Q: What is the target?

A: An archaeal RelE/ParE family toxin from a type II toxin-antitoxin system, or possibly one domain of it. The binder is a nanobody.

Q: The target sequence is MTFTVTLASQPRKFIKKLSEPNLARVFKKLDALSSNPLPKGAKIVEGRREKTYRVRAGDIRILYTVFWEEKVVLISIIDRRPTAYR

The starting nanobody is QVQLQESGGGLVAAGGSLRLSCAASGNVDSILITGWYRQAPGKERELVASINVEDVTYYADSVKGRFTISRDNAKNTVYLAMASLKPEDTAVYYCAARVLIPLGPDGWVRNPNPYWGQGTQVTVSS

Co-folded model of the target and the binder:
């Protein structure tokens, strides 16, 4: 029922750069993944070695893999959508 | 576990200044962001200012230019310097911290709820 959400190195570093209210949005999304790793709006990210899903918290995307037997959600990437002009 | 202790509140005349302190103890290396919140009687608690581990700050519009948040890493203390105080700044001020808990060198787990201090009263008289 409840999954452990873990963060790899890049997501941990990215989160350290966030202030409120963006940090609250990300944590709310991660808490939701703990309850349901495949929420409505989750999309498969193609071209990755492991099956990878993507969800969004505003303009922040969160990429993750689900280890169903271990009940772990591993967050592999958190970043903002790139803007070509910034 | 993280414990937060506020100090520095009190009574001050309008136009005056106060500095609040939030001393953290326990697993302080797990702290991502520390914030000051306030709650006036009959109102919801509101975020006033925050500072993360990379010194990125946030201020509510109502306090911009008057309040300054800062951090002393050696003392594990976050400060809120309040200047040009107004009666509407009267509230209980709370310190809160959000944390990540390490599992090992490559993994971290978040705590879904922030840690809160007990609060310190700030009263601004006209």
């Amino acid at each position: 029922m409840t999954f452990t959400v873990t963060l790899a190195s890049q997501p941990r570093k990215f989160i350290k750069k966030l202030s409120e209210p963006n940090l609250a949005r990300v944590f709310k999304k991660l808490d939701a993944l703990s309850s349901n790793p495949l929420p409505k709006g989750a999309k498969i990210v193609e071209g990755r070695r492991e099956k990878t899903y993507r969800v969004r918290a505003g303009d922040i995307r969160i990429l993750y893999t689900v280890f169903w037997e271990e009940k772990v959600v591993l967050i592999s990437i958190i970043d903002r959508r790139p803007t070509a002009y910034r | 576990q993280v414990q937060l202790q506020e100090s520095g509140g009190g009574l001050v005349a309008a136009g005056g200044s106060l500095r609040l302190s939030c001393a953290a103890s326990g697993n302080v290396d797990s702290i991502l962001i520390t914030g000051w919140y306030r709650q006036a009687p009959g109102k919801e608690r509101e975020l006033v200012a925050s500072i993360n581990v990379e010194d990125v700050t946030y201020y509510a519009d109502s306090v911009k230019g008057r309040f300054t948040i800062s951090r002393d890493n050696a003392k594990n203390t976050v400060y809120l310097a309040m200047a040009s105080l107004k009666p509407e700044d009267t509230a209980v001020y709370y310190c809160a911290a959000r944390v990540l808990i390490p599992l090992g060198p490559d993994g971290w787990v978040r705590n879904p709820n922030p840690y809160w201090g007990q609060g310190t009263q700030v009263t601004v008289s006209s």

Where is the site?

A: It spans a target strand from Thr4 to Leu7, a helix carrying Arg12 and Ile15 to Lys17, a loop from Leu18 to Glu20, and a helix from Pro21 to Asp31. Numbering is sequential along each chain, without an antibody scheme. All structures and outcomes here are computer predictions, not measurements. Each round changes a nanobody residue in the template, the best design so far.

Q: What does Asp106Gly do in CDR3?

A: The modelled interaction gets stronger, and this becomes the template. Both residues only brush the target's Leu7, Ala8 and Ser9, so contacts don't explain the gain. Glycine's flexibility may help the loop settle.

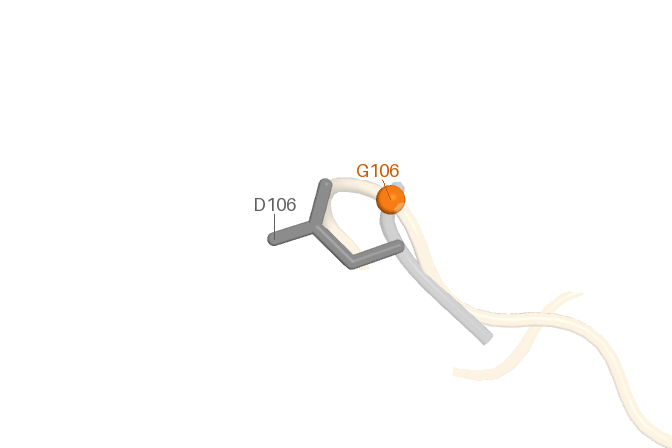
Asp106Gly, with no target residue near enough to draw; close-ups show the old side chain gray, the new orange and target residues blue. The close-ups each come from a single predicted structure, whose polar contacts are dashed; the text goes by what most predictions agree on, which may be fewer bonds.

Q: And Tyr58Asn, in CDR2?

A: The modelled interaction becomes much weaker. Tyrosine rests against the target's Glu20, while the asparagine variant has no reliable placement, leaving the cause unclear.

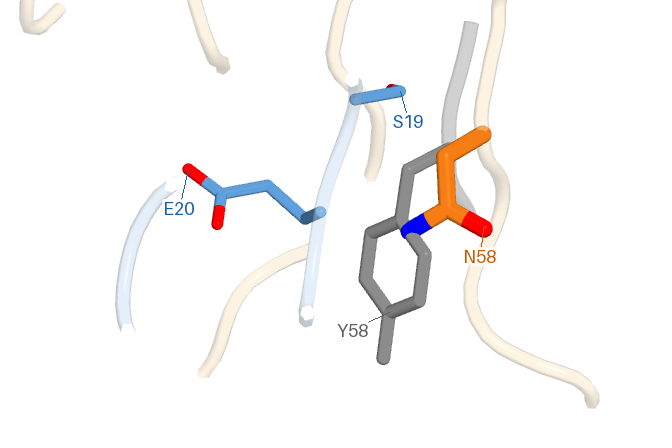
Tyr58Asn beside target Ser19 and Glu20.

Q: What about Asn52Glu, also in CDR2?

A: It greatly weakens the modelled interaction. Asparagine hydrogen-bonds to the target backbone at Lys16 and Leu18. Glutamate yields no dependable structure, perhaps because it cannot donate hydrogen bonds to the carbonyls exposed at a helix end.

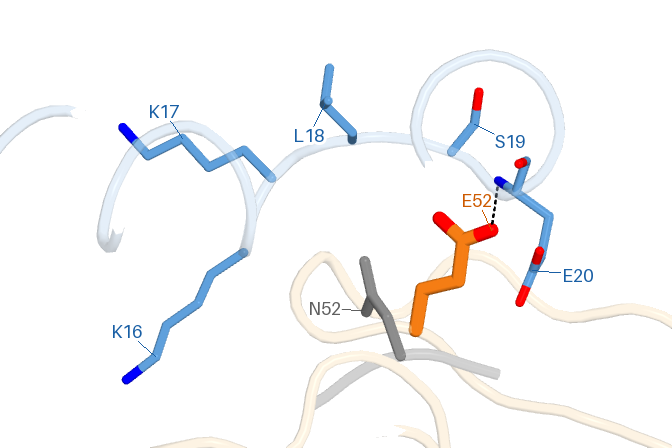
Asn52Glu with the target's Lys16 to Glu20.

Q: And Asn52Gln?

A: Again the modelled interaction is far weaker, with no trustworthy pose. Glutamine keeps the amide but adds a carbon, which suggests that reaching this backbone takes the right length too.

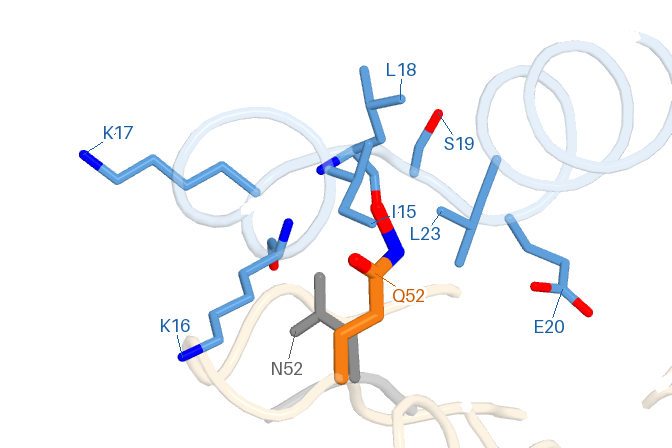
Asn52Gln with target Ile15 to Glu20 and Leu23.

Q: How does Ser50Asn fare in CDR2?

A: The modelled interaction weakens sharply. Serine only grazes the target's Ser19 and Glu20. The variant cannot be placed with confidence; a larger side chain may crowd that loop.

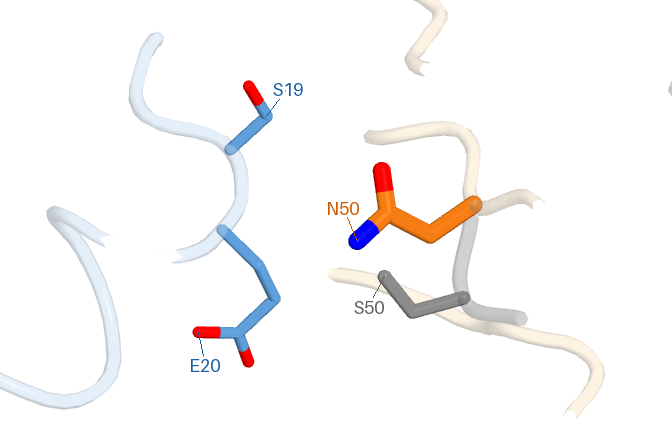
Ser50Asn near target Ser19 and Glu20.

Q: What of Ser50Trp?

A: This also leaves the modelled interaction much weaker and the pose uncertain. Since an amide and a large ring both do badly, space beside the target loop is probably limited.

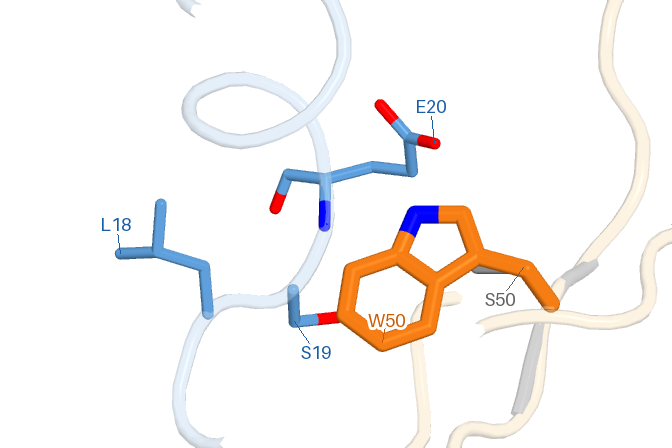
Ser50Trp laid onto the template's pose, with target Leu18, Ser19 and Glu20.

Q: What happens with Val53Gln in CDR2?

A: The modelled interaction gets weaker. Valine lies against the target's Lys16, whereas glutamine holds no steady contact. CDR3 contacts shift too: nanobody Gly106 replaces Trp108 in bonding to the target's Leu7 backbone and Pro112 gains Asp31, while Trp108 leaves Arg12 and Leu103 leaves Thr6.

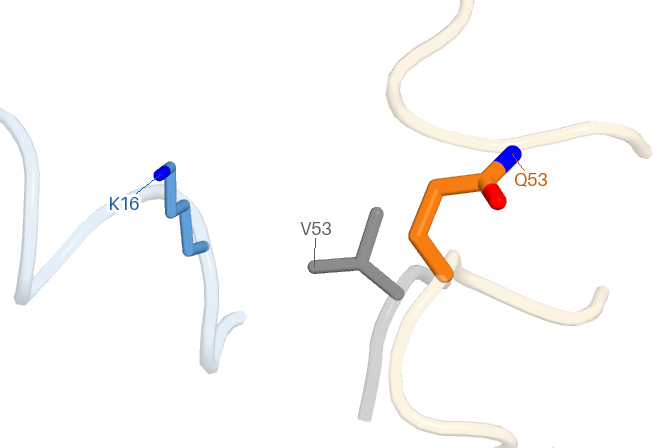
Val53Gln beside target Lys16.

Q: And Asn52Val?

A: The modelled interaction is far weaker, without a credible pose. Valine's side chain cannot hydrogen-bond, so it presumably forfeits asparagine's hold on the target backbone.

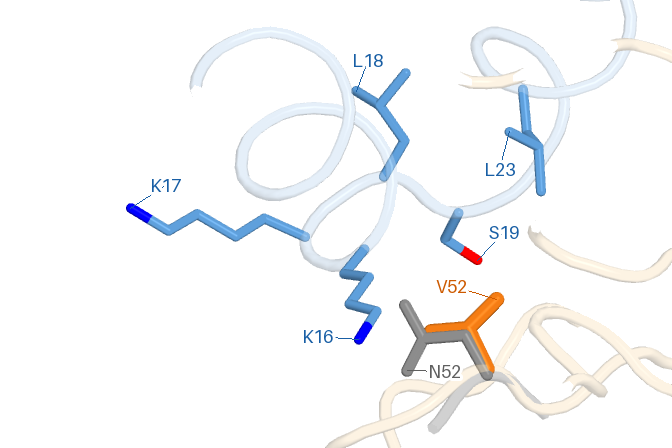
Asn52Val laid onto the template's pose, with target Lys16 to Ser19 and Leu23.

Q: What does Arg98Tyr do in CDR3?

A: It makes the modelled interaction much weaker. Arginine lies against the target's Phe27 and, in the starting design, also forms a salt bridge with Glu20. Tyrosine gives no reliable complex, so a ring apparently cannot stand in.

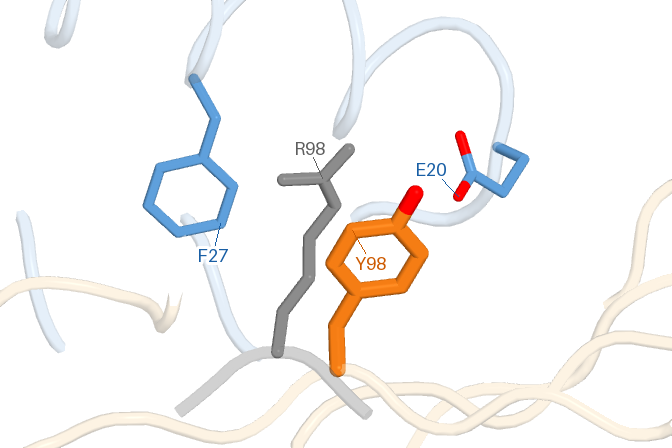
Arg98Tyr with target Glu20 and Phe27.

Q: How about Tyr58Trp?

A: A weaker modelled interaction results. Tryptophan keeps the contact with the target's Glu20 and adds Pro21, so touching more of the target does not itself help.

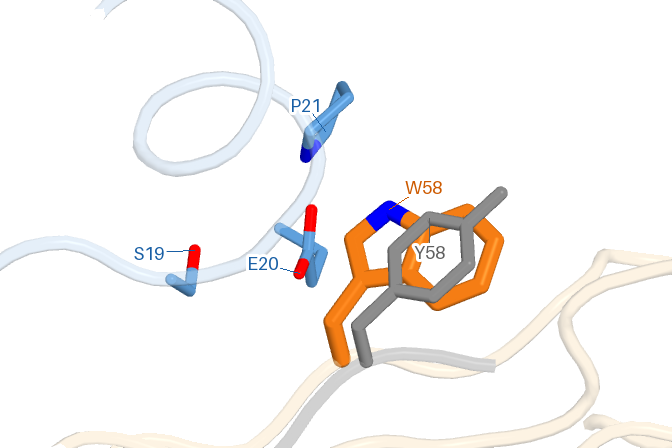
Tyr58Trp with target Ser19, Glu20 and Pro21.

Q: And Arg98Leu?

A: The modelled interaction weakens greatly, and the pose is unresolved. Leucine could in principle suit the target's Phe27, but like tyrosine it lacks arginine's flexible reach and positive charge, which may matter near Glu20.

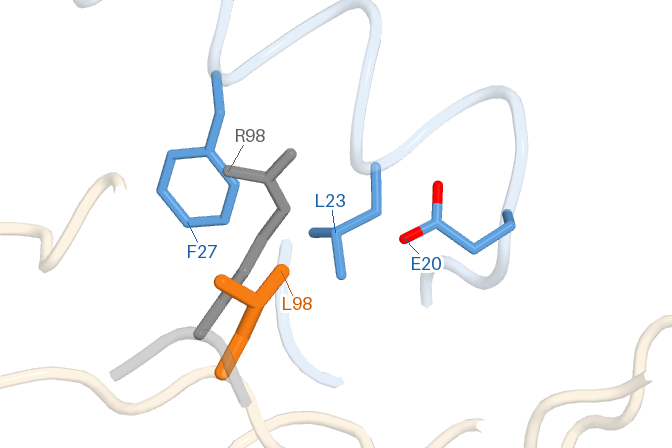
Arg98Leu with target Glu20, Leu23 and Phe27.

Q: What comes of Val53Tyr?

A: The modelled interaction gets weaker, and no placement is convincing. Together with glutamine, this suggests that a compact nonpolar group best suits the hydrocarbon stem of the target's Lys16.

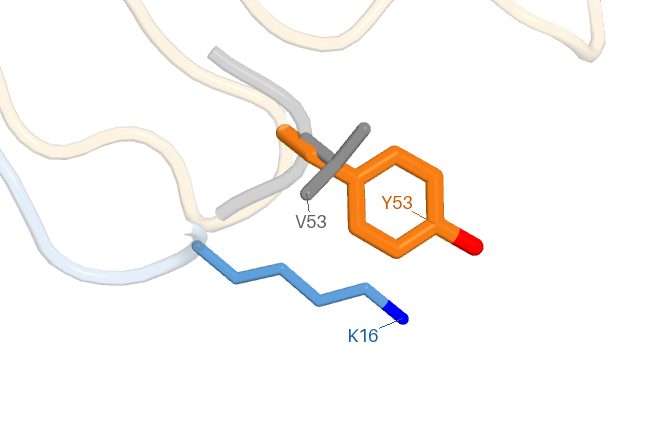
Val53Tyr beside target Lys16.

Q: What about Arg110Leu in CDR3?

A: The modelled interaction becomes much stronger, and the change enters the template. Arginine's salt bridge to the target's Asp31 and hydrogen bond to the Leu30 backbone disappear. Leucine still touches Phe27, Leu30 and Asp31, and adds packing and a backbone-to-backbone hydrogen bond with Val5. This largely hydrophobic patch seems to prefer a nonpolar partner. Nanobody Val109 also gains the target's Thr4 and Pro112 gains Asp31, while Leu103 leaves Thr6.

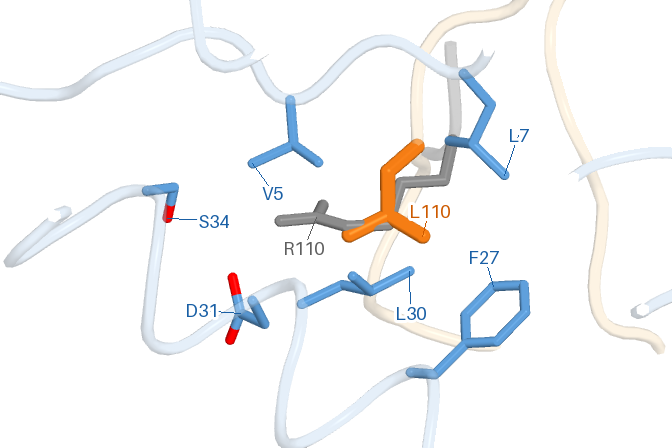
Arg110Leu with target Val5, Leu7, Phe27, Leu30, Asp31 and Ser34.

Q: And Glu54Ser, in CDR2?

A: The modelled interaction turns far weaker. Glutamate lies against the target's Lys17, where its charge is plausibly welcome. Serine bonds to the Lys16 backbone instead, while nanobody Asn52 loses its own bond there. Arg98 also loses the target's Leu23 and Ala24, although Leu103 regains Thr6.

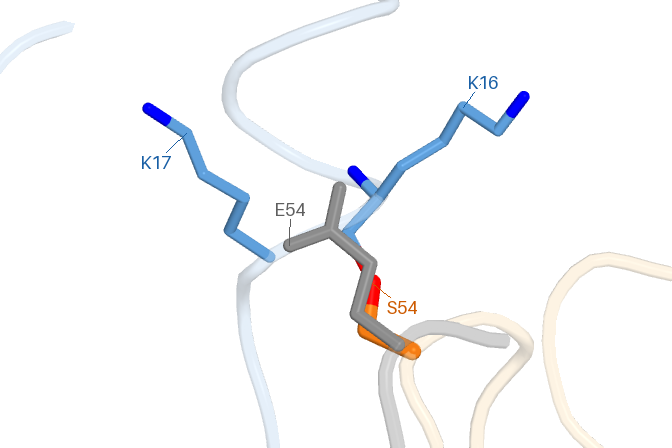
Glu54Ser with target Lys16 and Lys17.

Q: How does Gly107Thr do in CDR3?

A: It strengthens the modelled interaction and joins the template. Glycine merely skims the target's Leu7, whereas threonine packs against Thr6. Nanobody Gly106 gains a backbone hydrogen bond with the target's Ser9, though Val109 leaves Thr4. Threonine favors extended backbones, which may help CDR3 align with the target strand.

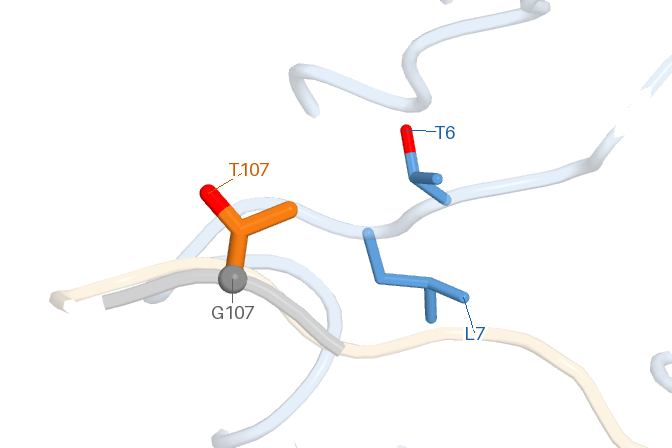
Gly107Thr with target Thr6 and Leu7.

Q: What about Val99Thr, in the same loop?

A: The modelled interaction gets stronger, so this is carried forward. Either residue hardly reaches the target's Phe27. The benefit may be indirect, as nanobody Leu100 now meets the target's Ile15 and Val109 returns to Thr4.

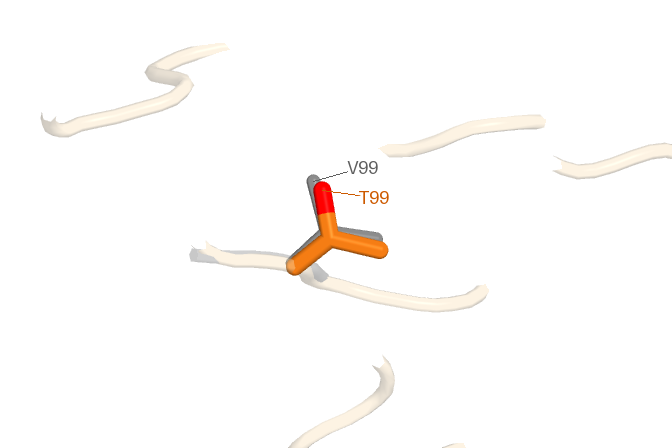
Val99Thr, with no target residue near enough to draw.

Q: And Leu110Ile?

A: That weakens the modelled interaction. Isoleucine keeps the target's Leu30 and Asp31 and reaches Leu7, but loses Phe27 and Val5, including the backbone bond. Nanobody Gly106 loses its bond to Ser9, while Thr107 picks up Thr6 again. Branching close to the backbone may fit poorly here.

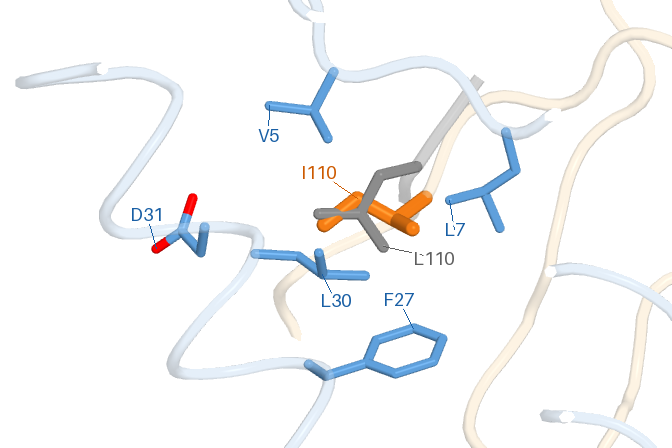
Leu110Ile with target Val5, Leu7, Phe27, Leu30 and Asp31.

Q: What does Leu110Phe give?

A: A weaker modelled interaction, although phenylalanine keeps all of leucine's contacts. Nanobody Val109 leaves the target's Thr4, while Tyr37 and Arg98 gain Glu20 and Leu47 gains Pro21. These shifts don't clearly explain the loss; the ring may simply be too bulky.

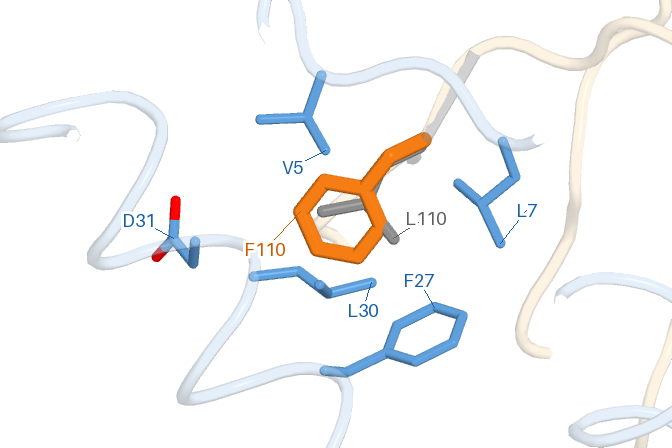
Leu110Phe with target Val5, Leu7, Phe27, Leu30 and Asp31.

Q: And Tyr58Ser?

A: The modelled interaction is about unchanged, and the template keeps tyrosine. Serine trades packing on the target's Glu20 and Pro21 for a hydrogen bond to the Glu20 backbone. A ring is thus dispensable in this template. Tyrosine and serine share a hydroxyl, but asparagine and tryptophan were compared on an earlier template, so any rule is tentative.

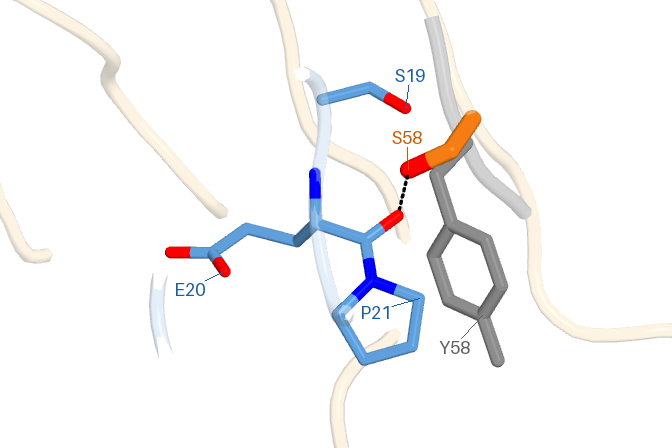
Tyr58Ser with target Ser19, Glu20 and Pro21.

Q: Which design is best overall?

A: The one carrying Val99Thr, Asp106Gly, Gly107Thr and Arg110Leu, all in CDR3. Its modelled interaction is far stronger than the starting design's, and its interface is predicted with confidence.

Its sequence is QVQLQESGGGLVAAGGSLRLSCAASGNVDSILITGWYRQAPGKERELVASINVEDVTYYADSVKGRFTISRDNAKNTVYLAMASLKPEDTAVYYCAARTLIPLGPGTWVLNPNPYWGQGTQVTVSS

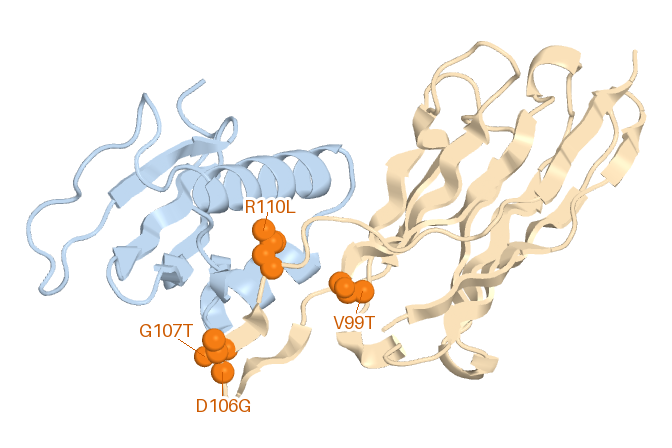
The final complex, with the target pale blue, the nanobody pale orange and the changed side chains as orange spheres.

Q: What does this target want from a binder?

A: The predictions favor a CDR3 running along the target's strand, with nanobody Gly106, Trp108 and Leu110 making backbone hydrogen bonds to Ser9, Leu7 and Val5 respectively. At 110, leucine suits the Val5, Phe27 and Leu30 patch better than arginine, isoleucine or phenylalanine. Glycine at 106 and threonine at 99 and 107 appear to support this loop.

On the helices and their connecting loop, nanobody Leu32, Ile33 and Leu100 supply nonpolar packing. The predictions favor asparagine at 52 for the target's Lys16 to Leu18 backbone, compact valine at 53 against Lys16, and glutamate at 54 beside Lys17. They also favor arginine at 98, bridging to Glu20 and lying along Leu23, Ala24 and Phe27. Position 58 accepts tyrosine or serine.

They argue against enlarging nanobody Ser50 or Val53, replacing Asn52, removing the charge at 54 or 98, and putting asparagine or tryptophan at 58.